Side chains at the interface of a minibinder and a YEATS domain

The starting design is a 66-residue minibinder modelled with two helices lying against its target, a YEATS domain-containing protein from Aphidomorpha. All structures and outcomes here come from computation rather than experiment.

Target sequence: MATNDLTRVKGTSIVKPIIYGNTAKYFGQKRHEDGHTHKWCVYVRPYVDEDIGTWVKKVHFKLHDSYESPTRVVQKPPFEVSETGWGEFELVIKIFFQDTSERPVTLYHVLKLYSNGQDSELSEKPVLSEFYEEIIFQDPSTYMKYVLNDTLSKNPPIVEQNLHYERIKKTTVEKMIKSRKRVQEHTVMYKERLKKLRDTINKFKDEICALQSQCSSSTLR

Starting design: RRRRQRKIAMFVEDEIEMYRRRGELASHYERISSYLEFAYEHGGITREDYERLMRLLRRLVAEEQR

A model of the two together, with the target as the first chain:
Amino acid sequence: MATNDLTRVKGTSIVKPIIYGNTAKYFGQKRHEDGHTHKWCVYVRPYVDEDIGTWVKKVHFKLHDSYESPTRVVQKPPFEVSETGWGEFELVIKIFFQDTSERPVTLYHVLKLYSNGQDSELSEKPVLSEFYEEIIFQDPSTYMKYVLNDTLSKNPPIVEQNLHYERIKKTTVEKMIKSRKRVQEHTVMYKERLKKLRDTINKFKDEICALQSQCSSSTLR
Amino acid sequence: RRRRQRKIAMFVEDEIEMYRRRGELASHYERISSYLEFAYEHGGITREDYERLMRLLRRLVAEEQR
């Protein structure tokens, strides 16, 4: 039952890993009535195979204001929202805990509909954009400590779930490395363009001086 | 309907601003401009909003690429 001790358990940190993000899939064509192109699903899921509803009370998914009832409240697992759309926006995900003395956690996620930064339309493979996160409960109440620890005794992590996380982690690192390399390459490219523009400006300055000298002595126009 | 046109215009403007803040607007230019053209051709936004948002998009992309 609920613990009769709401006293904080000092010196204790409990870490609960989660995954959040979205999947999206292109319809195959642009829908005439609204221009929607993708079906998508945003979610919060446990990293470990557990009933996240034992310690999460509800999740608020704040969609773009253009959606009907843009604050979607999900009070039971699965904590997810499915919709259709055409564009990308930042979702705000707010996680509320069964122990109301714990502050809600806010996550920000840019909804991804397009892979590789392309609206390459031709790709019918689902898009996956999800992230690993750890929720840290510092000095939890005795009640919350009991609830959080109970889920670890029920199910060990599933091997496929672990492989999924490792793949996401690896992909995320690869994307960061690629992005950094791209910025470096663009920096070099822009420095070269700046140099060329400076040379062109200097060339025009020289031509202006030459024309001004010609104008002083005689006109050729 | 006029309310739907306002929602679409608001969405596009917000997406432009989101990517402007992230410094990523230029990489989304073609997709956003293509949607604006589609929305205008199908009555999803007014001519006024289409022209305003296209000007905004082009200006902000130019500023990002400076």

The binder's first helix runs past the target's His64 to Glu68 loop, its Trp86 to Glu90 stretch and its Val110. The second helix reaches target Lys30, Gly35, Trp86, Glu88 and Tyr114. Each candidate carries one swap in the binder and is compared with the parent, the best design up to that point.

Asp14, in the first helix, rests against target His64 and hydrogen-bonds to it. How does Asp14Thr change affinity for the target?

Prediction: It probably lowers it sharply. Threonine only grazes His64, and the hydrogen bond disappears. Its short, branched, neutral side chain seems a poor substitute for a carboxylate beside the histidine ring.

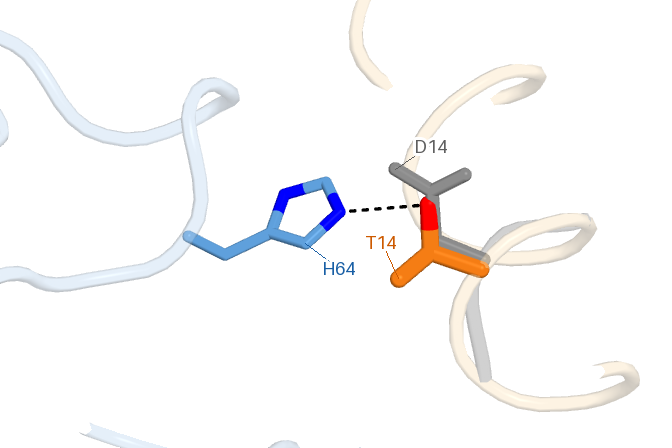
Asp14Thr beside target His64, with the old side chain gray, the new one orange and target residues blue. These views use one predicted model apiece and draw its polar contacts as dashes; the text follows the consensus of the predictions, so the two can differ.

Arg4, near the start of the first helix, just brushes target Glu33. Should Arg4Met be considered a gain-of-binding variant?

Prediction: No, binding is about the same. Methionine finds no lasting partner, but the arginine probably had little to lose.

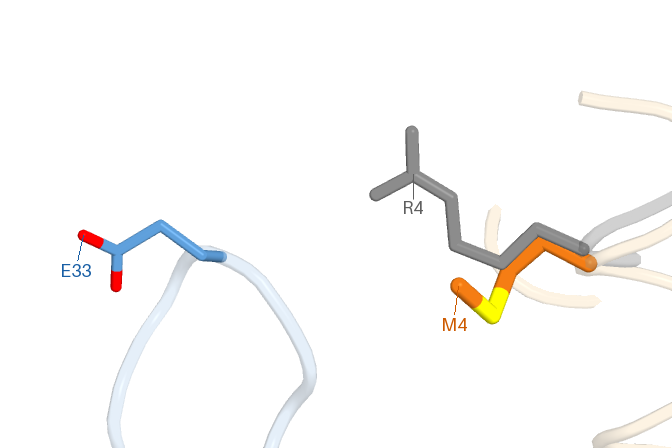
Arg4Met with target Glu33.

Met10, in the first helix, lies against target His64, Asp65 and Ser66. Will the target be bound less tightly after Met10Lys?

Prediction: No, about equally tightly. Lysine keeps only a faint touch on His64, which suggests that methionine's contacts with this polar loop contribute little.

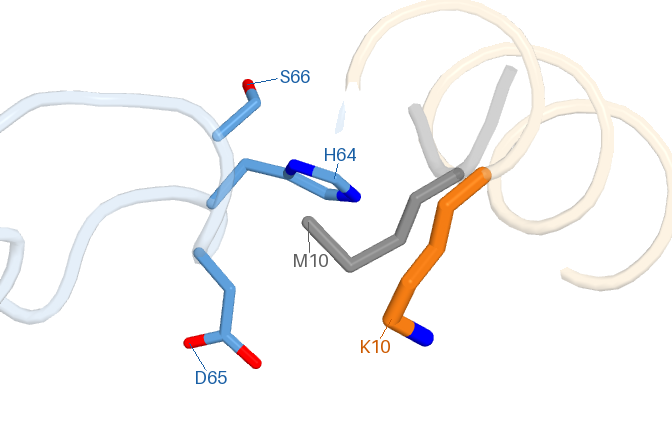
Met10Lys with target His64, Asp65 and Ser66.

Phe11, in the first helix, sits among target His64, Trp86, Gly87 and Phe89. Would the Phe11Ile variant bind more weakly than the parent, or more strongly?

Prediction: Much more weakly, most likely. Isoleucine still meets His64 and Trp86 and adds Ser66, but no longer reaches Gly87 or Phe89. A flat phenyl ring probably fits this aromatic pocket in a way that a shorter, branched chain cannot.

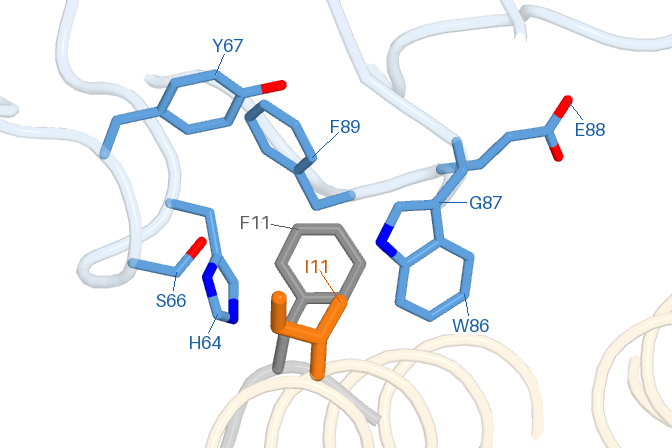
Phe11Ile with target His64, Ser66, Tyr67 and Trp86 to Phe89.

Phe38, in the second helix, leans on target Lys30 and Gly35. Does the Phe38Leu variant bind less or more avidly than the parent?

Prediction: Less avidly. Leucine keeps Lys30 but loses Gly35, as does the binder's nearby Tyr35. Glycine leaves the backbone exposed, and a broad ring may cover that surface better.

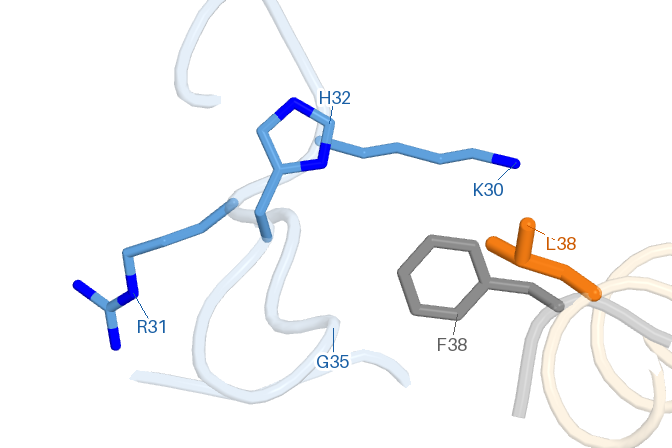
Phe38Leu with target Lys30, Arg31, His32 and Gly35.

Phe11Tyr adds a hydroxyl to the ring lying among target His64, Trp86, Gly87 and Phe89. After this swap, does the binder hold the target more or less avidly?

Prediction: Far less avidly, it seems. Tyrosine keeps those neighbours and even hydrogen-bonds to the Gly87 backbone, so its own contacts do not explain the drop. The hydroxyl may be costly to bury or may nudge the binder out of place, since binder Met10 and Tyr35 both lose contacts.

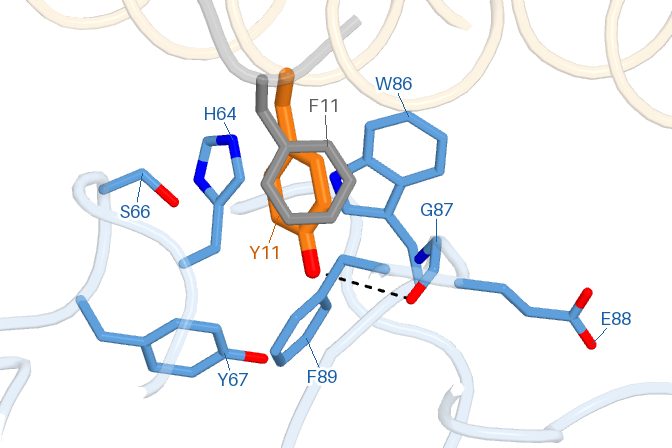
Phe11Tyr with target His64, Ser66, Tyr67 and Trp86 to Phe89.

Tyr19, in the first helix, touches target Glu88 and hydrogen-bonds to it. How does Tyr19Trp change affinity for the target?

Prediction: It probably raises it. Tryptophan gives up the hydrogen bond but stays against Glu88 and extends to target Val110. The added nonpolar contact seems to outweigh both that loss and the loss of binder Tyr35's hydrogen bond to target Trp86. This candidate becomes the parent.

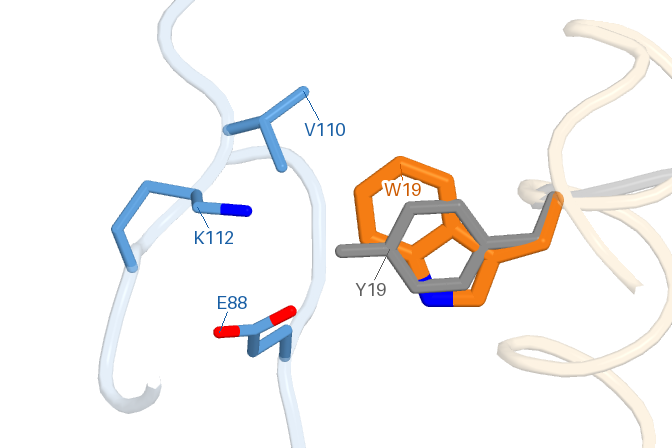
Tyr19Trp with target Glu88, Val110 and Lys112, the old binder overlaid on the new pose.

Gly44, in the loop after the second helix, makes no lasting contact with the target. Should Gly44Leu be considered a gain-of-binding variant?

Prediction: Yes, it gains binding. Leucine settles against target Asp34, and binder His42 now meets target His32. The side chain probably extends the interface along a target loop that glycine could not reach. The parent now carries both Trp19 and Leu44.

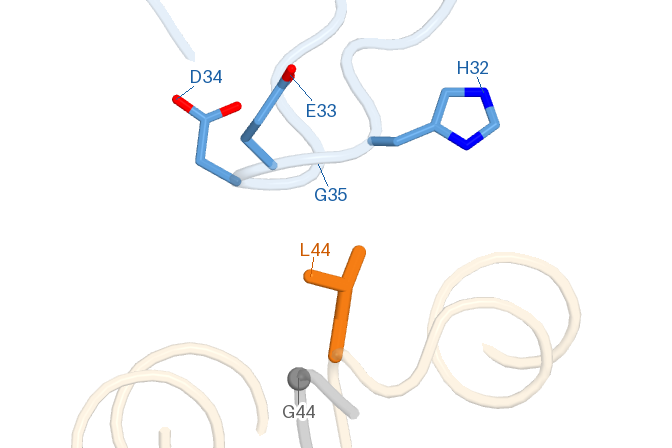
Gly44Leu with target His32, Glu33, Asp34 and Gly35.

Leu44, in the binder's loop, now rests on target Asp34. Will the target be bound less tightly after Leu44Val?

Prediction: Yes, less tightly. Valine loses Asp34 and only skims target Glu33. It is nonpolar too, but shorter and branched next to the backbone, so it probably lacks the reach.

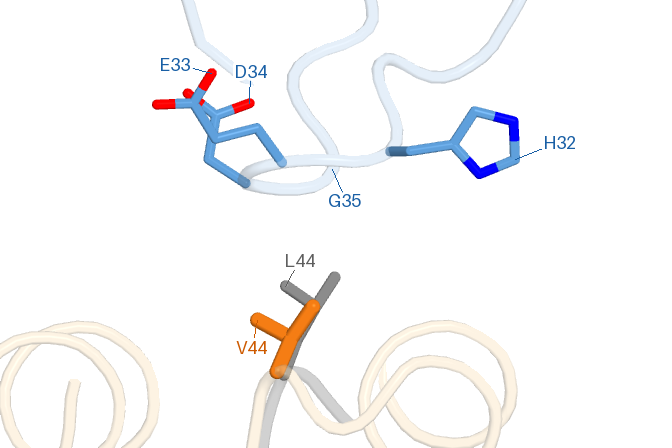
Leu44Val with target His32, Glu33, Asp34 and Gly35.

Binder Arg31, in the second helix, forms a salt bridge with target Glu88 and lies against target Tyr114. Would the Arg31Ser variant bind more weakly than the parent, or more strongly?

Prediction: More weakly, most likely. Serine reaches neither partner. Arginine's length and positive charge both seem useful here, though this swap cannot separate the two.

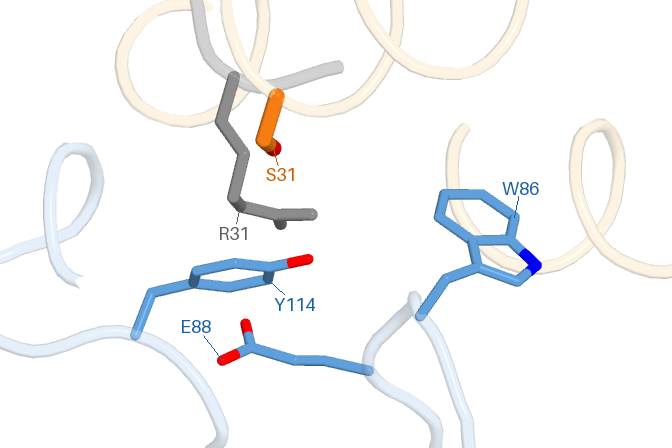
Arg31Ser with target Trp86, Glu88 and Tyr114.

Glu30, in the second helix, has no regular partner on the target. Does the Glu30Leu variant bind less or more avidly than the parent?

Prediction: About equally avidly. Leucine finds no partner either. A nonpolar side chain presumably helps little where it has no target surface to cover.

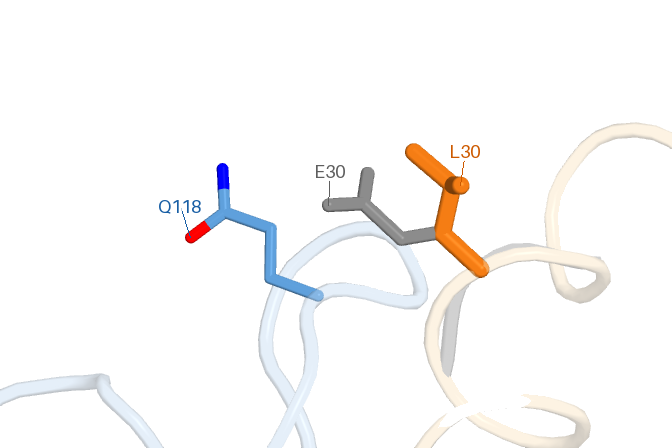
Glu30Leu with target Gln118.

Leu44Thr puts a small polar side chain in place of the loop leucine that touches target Asp34. After this swap, does the binder hold the target more or less avidly?

Prediction: Less avidly, it seems. Threonine makes no persistent contact with the target. It is shaped much like valine, so their shared shortness is a likelier cause than its polarity.

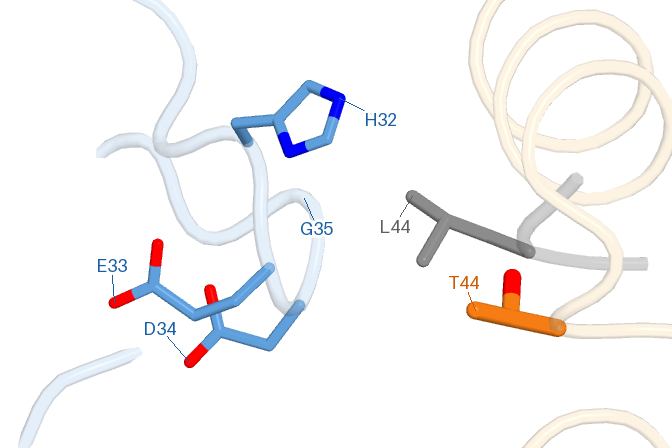
Leu44Thr with target His32, Glu33, Asp34 and Gly35.

In the present parent, Arg4 of the first helix hydrogen-bonds to the backbone of target Glu33. How does Arg4His change affinity for the target?

Prediction: It probably leaves it unchanged. Histidine drops that bond and touches target Asp34 instead. Neither contact appears to matter much at this end of the helix.

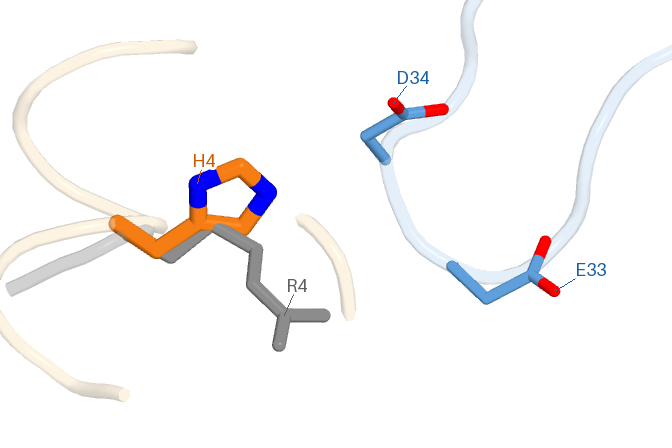
Arg4His with target Glu33 and Asp34.

Arg22, in the first helix, forms a salt bridge with target Glu90 in the parent. Should Arg22Trp be considered a gain-of-binding variant?

Prediction: No, the effect on binding is neutral. Tryptophan lies against target Arg182, while the salt bridge and binder Met18's contact with Glu90 are lost. The new contact may offset the losses, or all may be minor.

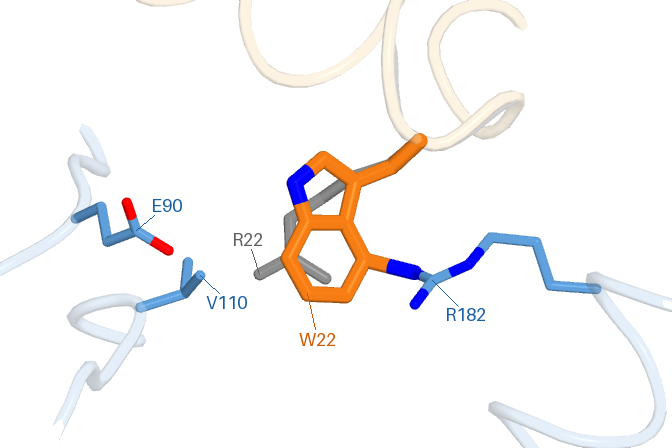
Arg22Trp with target Glu90, Val110 and Arg182, the old binder overlaid on the new pose.

Ser34, in the second helix, makes only glancing contact with target Lys30. Will the target be bound less tightly after Ser34Glu?

Prediction: No, about equally tightly. Glutamate also just grazes Lys30 and forms no salt bridge. Placing an opposite charge nearby is apparently not enough.

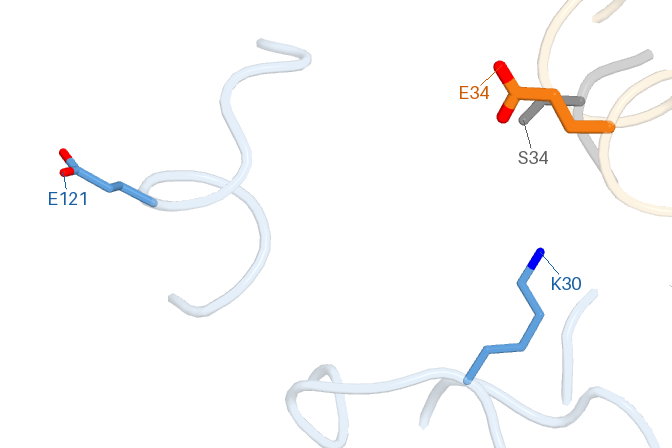
Ser34Glu with target Lys30 and Glu121.

Arg4Asn shortens and neutralizes the first-helix side chain that hydrogen-bonds to the backbone of target Glu33. Would this variant bind more weakly than the parent, or more strongly?

Prediction: Probably neither; the two are roughly equal. Asparagine has no lasting contact with the target. With methionine and histidine also tolerated, the arginine looks dispensable.

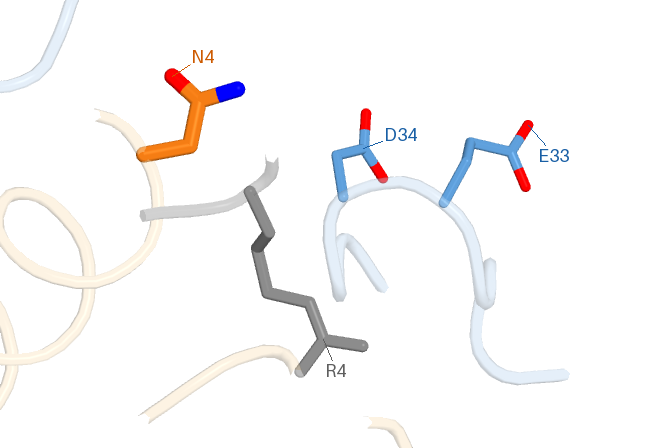
Arg4Asn with target Glu33 and Asp34.

Leu44Phe puts an aromatic ring where the loop leucine meets target Asp34. Does this variant bind less or more avidly than the parent?

Prediction: About equally avidly. Phenylalanine spreads across target Glu33, Asp34 and Gly35, yet the wider contact brings no clear gain. Reaching Asp34, as both leucine and phenylalanine do, may be what counts. Leu44 stays.

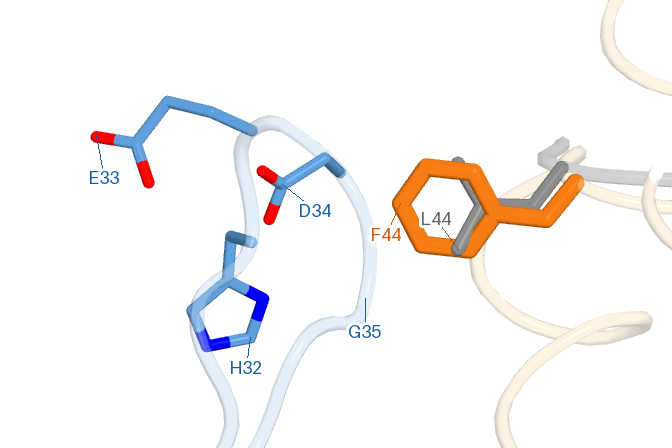
Leu44Phe with target His32, Glu33, Asp34 and Gly35.

The best design overall is the starting sequence with Tyr19Trp and Gly44Leu. It is predicted to bind better than the start, and its interface is modelled with confidence.

Final design: RRRRQRKIAMFVEDEIEMWRRRGELASHYERISSYLEFAYEHGLITREDYERLMRLLRRLVAEEQR

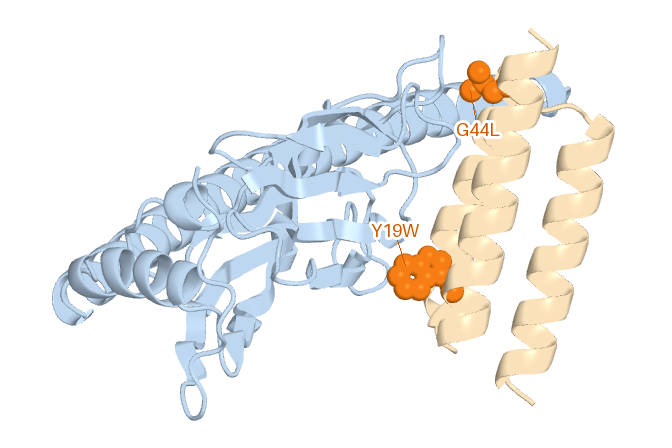
The whole final complex, with the target pale blue, the binder pale orange and the changed side chains, Trp19 and Leu44, as orange spheres.

The predictions depend most heavily on binder positions 11 and 14. They favor phenylalanine at 11, in the pocket around target His64, Trp86, Gly87 and Phe89, and aspartate at 14, hydrogen-bonded to His64. Around that core they favor tryptophan at 19 to reach target Val110, arginine at 31 to pair with target Glu88 and lie against Tyr114, and phenylalanine at 38 over target Lys30 and Gly35. At 44 they favor a nonpolar side chain long enough to meet target Asp34, either leucine or phenylalanine.

They argue most strongly against isoleucine or tyrosine at 11 and threonine at 14, and also against serine at 31, leucine at 38, and glycine, valine or threonine at 44. Binder positions 4, 10, 22, 30 and 34 tolerate the swaps tried without gaining from them. Overall, the models favor keeping the aromatic pocket and its neighbouring hydrogen bond intact, then adding large side chains where they can reach the target, since an extra hydrogen bond or a nearby opposite charge does not by itself ensure better predicted binding.